Engineer: A catalytic cysteine marks this site on a bacterial thioredoxin-dependent peroxiredoxin, an enzyme that reduces peroxides.

The target sequence is: MEGKKAPTFTTIDQHGNQVSLADLQGKQVLLYFYPKDMTSGCTVEANGFEDLYDKFKKMNTEILAVSRDSQTSHQKFCEKEGLTFPILVDEDGSITETYGVWKEKSMYGKKYMGISRESFLIDESGVIIKHWDTVKPANHPQEVLDYLKELK

The starting 70-residue minibinder is: DELFDPMPEDGNLYFTHKELVAMARKRLMKNPEYREALRKGDKKTIDYLVNEMVTALQVFLSYLAEEANQ

Predicted structure:
């Protein structure tokens, strides 16, 4: 997807505020997908992005996180972890499917669908300029920040 | 591989965090990266792999719970 226009979307965040990717033109956007609220790796990743959020803002970069959990689940996750960036609702799955991150998983011999932990850096004009298809939660927030610094 | 780390048979889908960590470590024993990290005392890699396996278990157990309600 690198070099292509990011698929647009409009949804709500954990507070019920409308968020549209089209309205964020003029800013860089780090759009990241994570499996499920309140889980160990997802908590590590979200806390890492929160710890660095002021630095992202200073680099004209918004953070948007997406899972298929409900708005109520996102609210509880944000309250528990102190998260302030928008966490987007995708209960109908349209965003995760459009971005190609709704993938087959296997555990204990049983197959099921889940969100792949991937990130997309979208530039000020709405073009995907970097795709991380393999994310290590603890390292990833700093990895993104370092990448943004190298772009300058 | 499933024979090495079988799903608990009692039908219970609810585990404490400590139990999930134990389940994750048991499954990770077949992972060469995890075994190497244990040998080296590479705590950062150990924490990463355990946290990701616990996350995968949590997602899977939620899937099973949703399937049971259909």
């Amino acid at each position: 997807m690198e070099g292509k226009k990011a698929p647009t979307f409009t949804t709500i965040d954990q507070h019920g505020n409308q968020v549209s990717l089209a309205d964020l033109q003029g800013k860089q956007v780090l759009l990241y997908f994570y499996p499920k609220d309140m889980t160990s790796g997802c908590t590590v990743e979200a806390n890492g992005f929160e710890d660095l959020y002021d630095k992202f803002k200073k680099m004209n970069t918004e953070i948007l996180a997406v899972s298929r959990d409900s708005q109520t689940s996102h609210q509880k996750f944000c309250e528990k972890e102190g998260l302030t960036f928008p966490i987007l609702v995708d209960e109908d799955g349209s965003i995760t499917e459009t971005y190609g991150v709704w993938k087959e998983k296997s555990m204990y011999g049983k197959k099921y669908m889940g969100i792949s932990r991937e990130s997309f850096l979208i530039d000020e004009s709405g073009v995907i300029i970097k795709h991380w298809d393999t994310v290590k939660p603890a390292n990833h927030p700093q990895e993104v920040l370092d990448y943004l610094k190298e772009l300058k | 591989d499933e024979l090495f780390d079988p799903m608990p048979e009692d039908g219970n889908l609810y585990f404490t965090h400590k139990e999930l960590v134990a389940m994750a470590r048991k499954r990770l024993m077949k992972n060469p990266e995890y075994r190497e990290a244990l040998r080296k005392g590479d705590k950062k890699t150990i924490d990463y792999l355990v946290n990701e396996m616990v996350t995968a278990l949590q997602v899977f157990l939620s899937y099973l719970a949703e399937e049971a309600n259909q």

How do they meet?

Analyst: Mostly through the binder's third helix, which runs past target K136 and P137, the T39 to G41 stretch preceding C42, and a strand and loop spanning M107 to Y112. All structures and binding effects here come from computer prediction, not from experiment. Each trial alters the best binder so far, the incumbent.

Engineer: What does E33R+Y63F do?

Analyst: It gives a large predicted loss, with no reliable placement of the binder. In the incumbent, E33 on helix 2 grazes target K136, and Y63 on helix 3 rests against target K110 and Y112. Either the charge reversal near a lysine or the missing hydroxyl could be responsible.

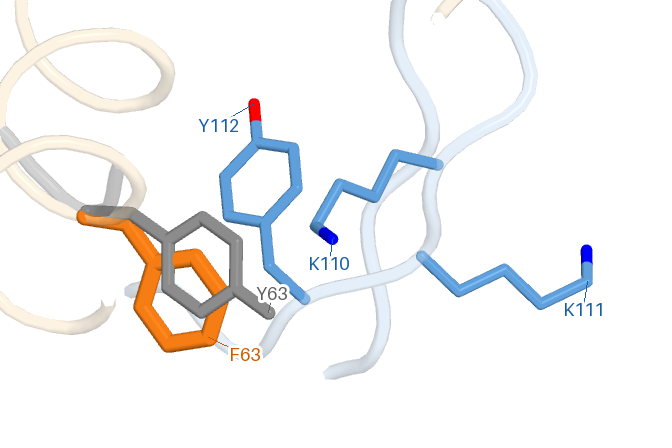
Y63F overlaid on the incumbent's pose near target K110, K111 and Y112, with the old side chain gray, the new one orange and target residues blue. Dashes in these pictures mark polar contacts in a single prediction; the text counts only contacts that most of the models share.

Engineer: And H17N+V59D?

Analyst: That pair is expected to hurt. Position 17, on helix 1, loses its faint touch on target S40. On helix 3, V59 lies against target K36, whereas aspartate forms a salt bridge with target K105. The new ion pair apparently cannot offset what the substitutions cost.

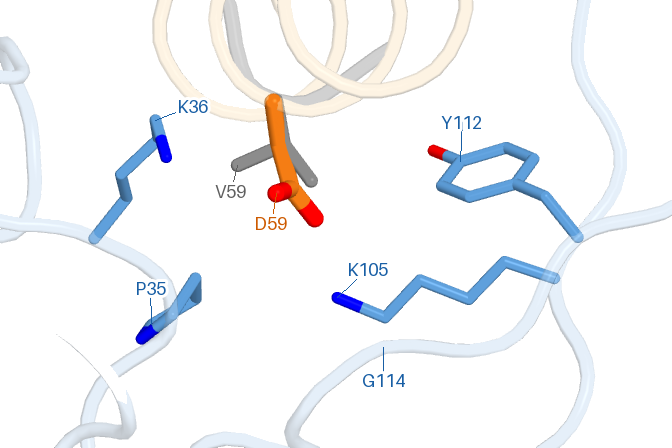
V59D with target P35, K36, K105 and Y112.

Engineer: What about L64H+E67M, near the end of helix 3?

Analyst: It is predicted to bind far more weakly. Histidine only brushes target K110, where leucine packs, and methionine cannot keep the salt bridge from E67. Binder Y63 also leaves that lysine, so loosening around K110 may contribute.

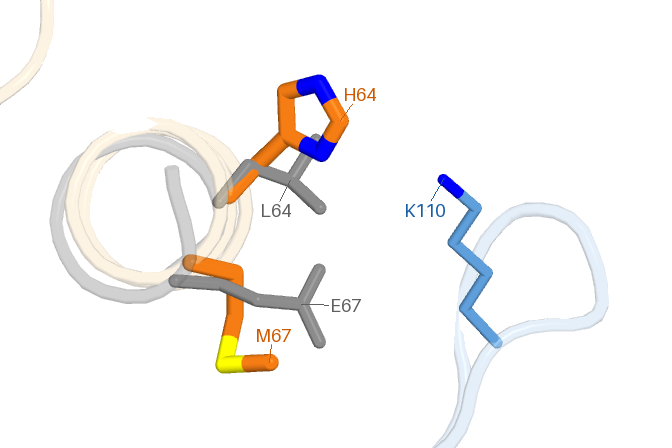
L64H and E67M beside target K110.

Engineer: Does M7Y, in the opening loop, matter?

Analyst: Predicted binding is essentially unchanged. Methionine leans on target Y108, while tyrosine finds no lasting partner, and binder V59 slips off target K36. The methionine contact seems dispensable.

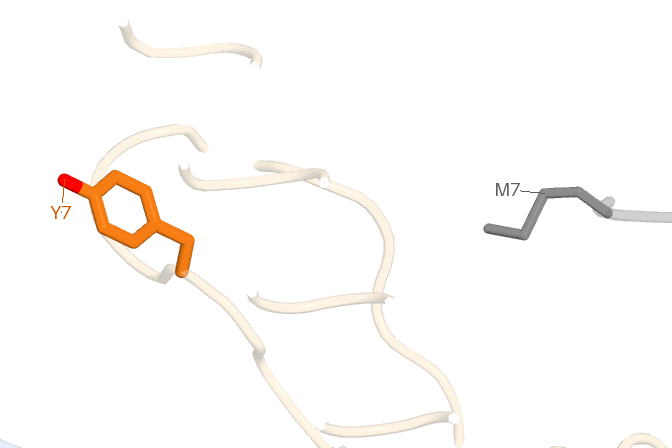
M7Y, with the old binder overlaid on the new pose and no target residue close enough to draw.

Engineer: And P6L+M7L in that loop?

Analyst: This is a predicted loss. L6 settles against target Y108, which proline only skims, while L7 loses contact. Since M7Y is tolerated, removing the proline's backbone restraint may be the cost, but neither substitution is isolated.

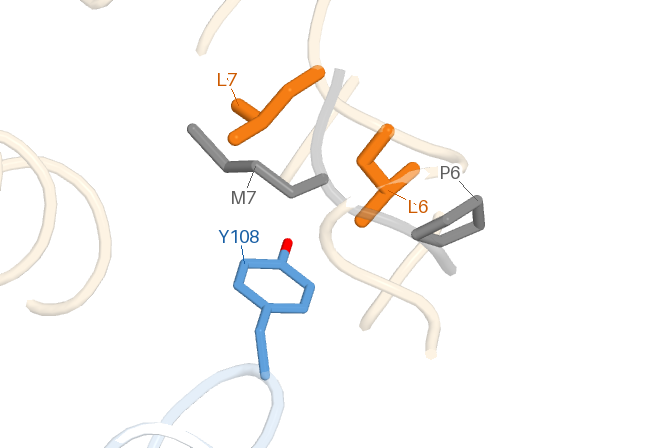
P6L and M7L near target Y108, with the old binder overlaid on the new pose.

Engineer: How does H17Q+E52W fare?

Analyst: It is predicted to diminish binding sharply, leaving the pose uncertain. H17 scarcely reaches target S40, but E52 on helix 3 pairs with target R117 and lies against P137. A bulky, neutral tryptophan cannot make that salt bridge, so it is the likelier cause.

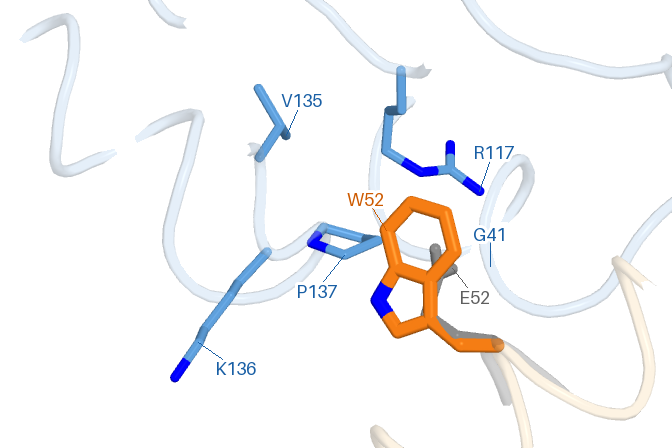
E52W overlaid on the incumbent's pose near target R117, K136 and P137.

Engineer: What happens with F60I?

Analyst: A large predicted loss follows, and no dependable pose emerges. F60, on helix 3, nestles among target M107, Y108, K110 and Y112. Isoleucine is also hydrophobic, but its shorter, branched shape probably cannot fill the space a flat ring does.

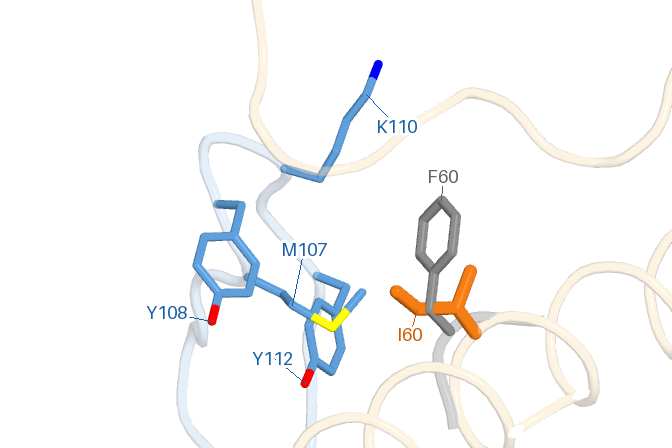
F60I among target M107, Y108, K110 and Y112.

Engineer: And R27N+F60L?

Analyst: The variant is predicted to bind more weakly. Asparagine on helix 1 hardly reaches target Y108, where arginine packs. Leucine keeps target K110 and Y112 but gives up M107 and Y108. Other contacts shuffle, with binder Y63 gaining a hydrogen bond to the target's M113 backbone. Both shorter side chains retreat from Y108, which may explain the result.

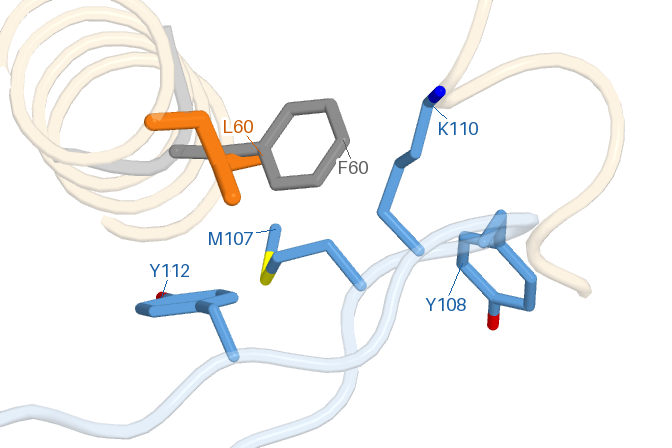
F60L among target M107, Y108, K110 and Y112.

Engineer: What of T55F+S62F, both on helix 3?

Analyst: They are expected to hurt badly, and the binder has no trustworthy placement. T55 fits against target P35 and T39 and hydrogen-bonds to the backbone of S40 and G41, while S62 meets target K36. Phenylalanine lacks threonine's hydroxyl and could crowd either spot.

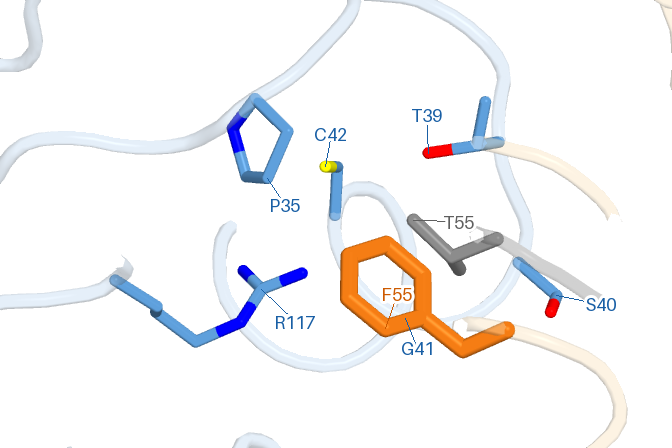
T55F near target P35, T39, S40, G41 and C42.

Engineer: And Q58T on the same helix?

Analyst: It is predicted to diminish binding. Threonine still touches target T39 but loses glutamine's hydrogen bond to the S40 backbone, probably for lack of reach. Binder T55 loses its bond to that backbone too.

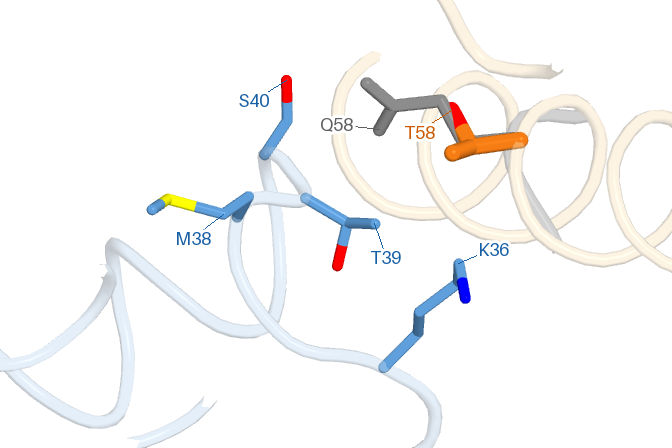
Q58T beside target K36, M38, T39 and S40.

Engineer: What does V59M+F60L do?

Analyst: The predicted loss is large, with no convincing pose. Valine's fit against target K36 and the ring's fit in the M107 to Y112 pocket are altered together, so their shares cannot be separated.

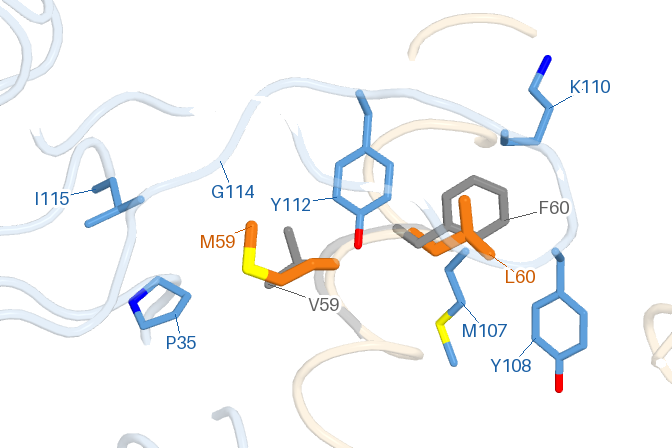
V59M and F60L near target P35, M107, Y108, K110 and Y112.

Engineer: How about A56F, in the middle of helix 3?

Analyst: It is predicted to bind much more weakly. Like alanine, phenylalanine only grazes target M107 and Y112. The contacts do not explain the drop, though the extra bulk might disturb the binder's own packing.

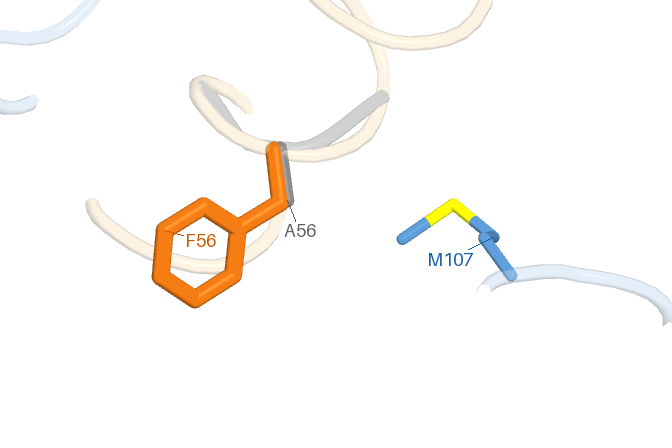
A56F near target M107.

Engineer: And V54Y+F60Y?

Analyst: That is expected to hurt greatly. Y54 on helix 3 still meets target S40, and Y60 keeps all of phenylalanine's partners, so the contacts offer no explanation. Added bulk at 54 or a partly buried hydroxyl at 60 could be costly.

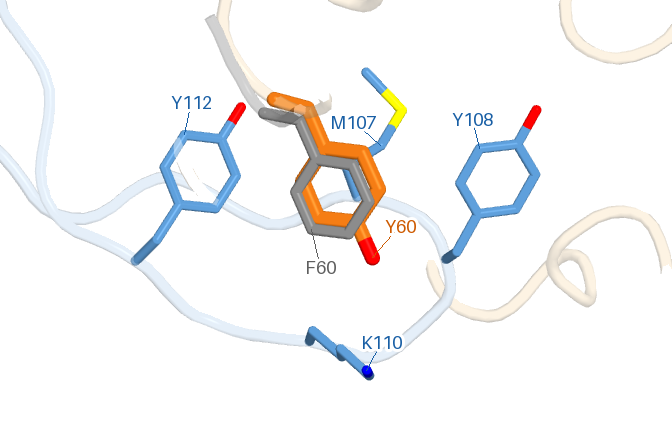
F60Y among target M107, Y108, K110 and Y112.

Engineer: What comes of M23R+E67A?

Analyst: The prediction is about level, so the incumbent stays. On helix 1, arginine turns a faint touch on target Y108 into a hydrogen bond, and binder D5 and P8 also engage that tyrosine. Alanine drops the salt bridge to target K110, which binder Y63 and L64 also leave. These shifts may cancel.

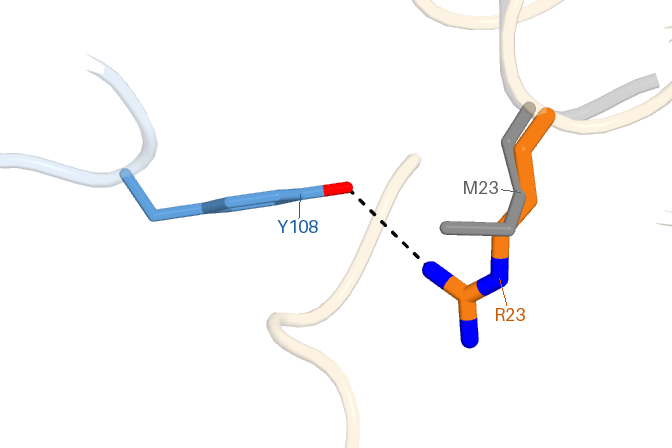
M23R beside target Y108.

Engineer: And E33I alone?

Analyst: It brings a large predicted loss. Glutamate skims target K136, but isoleucine lands on target T10, T11, I12 and Q18, outside the site, and binder R27 leaves target Y108. The hydrophobic side chain may encourage a different, poorer placement.

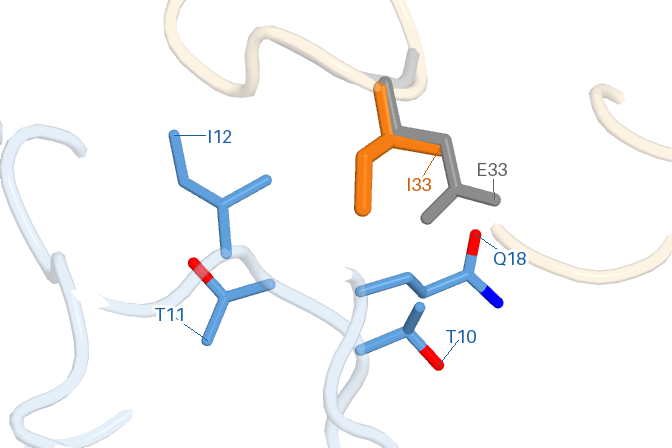
E33I near target T10, T11, I12 and Q18, with the old binder overlaid on the new pose.

Engineer: What about V59I?

Analyst: It is predicted to diminish binding greatly. Isoleucine keeps target K36 and adds P35, but binder T55 loses P35 and binder Y63 loses target K110. Even one extra carbon may nudge the helix out of place.

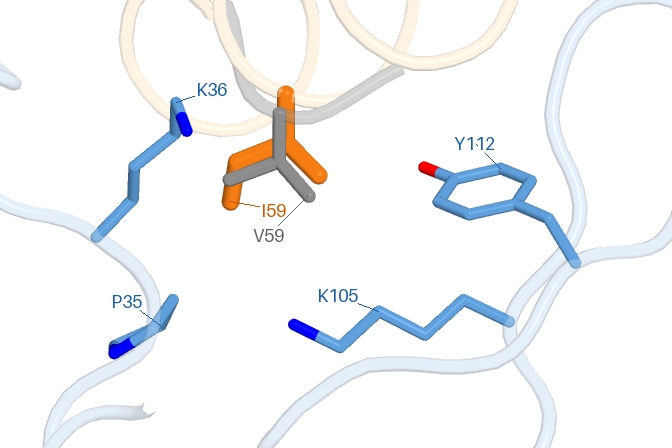
V59I with target P35, K36, K105 and Y112.

Engineer: How does N51I, on helix 3, fare?

Analyst: It is a predicted gain and becomes the incumbent. Asparagine only brushes target S40, G41 and V44, while isoleucine packs against them all. Covering that small, partly nonpolar patch seems to outweigh binder V54 leaving S40 and binder T55 losing P35 and its bond to S40.

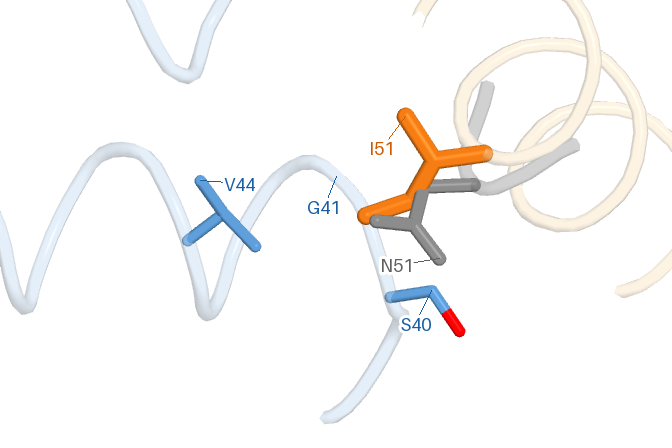
N51I beside target S40, G41 and V44.

Engineer: And K44E+S62A on that background?

Analyst: The pair is predicted to boost binding and is kept. Binder K44, on helix 3, has no stable partner, whereas glutamate hydrogen-bonds to target N139. Alanine preserves serine's contact with target K36 and generally favors helices, and binder R27 picks up target M107. Either substitution could supply the gain.

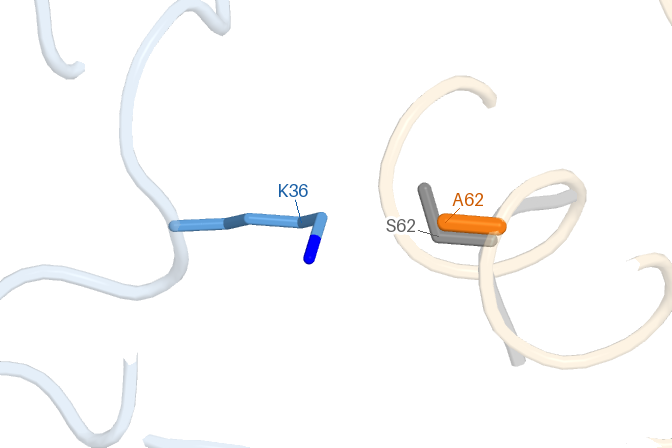
S62A beside target K36.

Engineer: Which design is best overall?

Analyst: The one carrying K44E+N51I+S62A, which has a confidently modelled interface and is predicted to bind far more tightly than the start.

Its sequence is: DELFDPMPEDGNLYFTHKELVAMARKRLMKNPEYREALRKGDKETIDYLVIEMVTALQVFLAYLAEEANQ

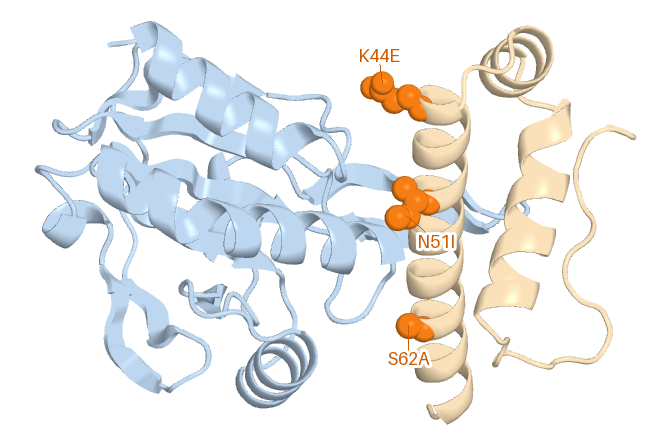
The final complex, with the target pale blue, the binder pale orange and side chains that differ from the start as orange spheres.

Engineer: So what does this target want?

Analyst: The predictions favor a closely fitted third helix. It carries phenylalanine at 60 among target M107, Y108, K110 and Y112, isoleucine at 51 over target G41 and V44, and valine at 59 against target K36. Q58 supplies the reach to bond with the target's S40 backbone. With less certainty, because they change only in pairs, the predictions favor T55 bonding to target G41, glutamates at 52 and 44 facing target R117 and N139, a small residue at 62, and Y63, L64 and E67 around target K110.

They disfavor added bulk at 56 or 59, shorter side chains at 58 or 60, and isoleucine in place of E33. An extra contact appears to pay only when the rest of the helix stays seated.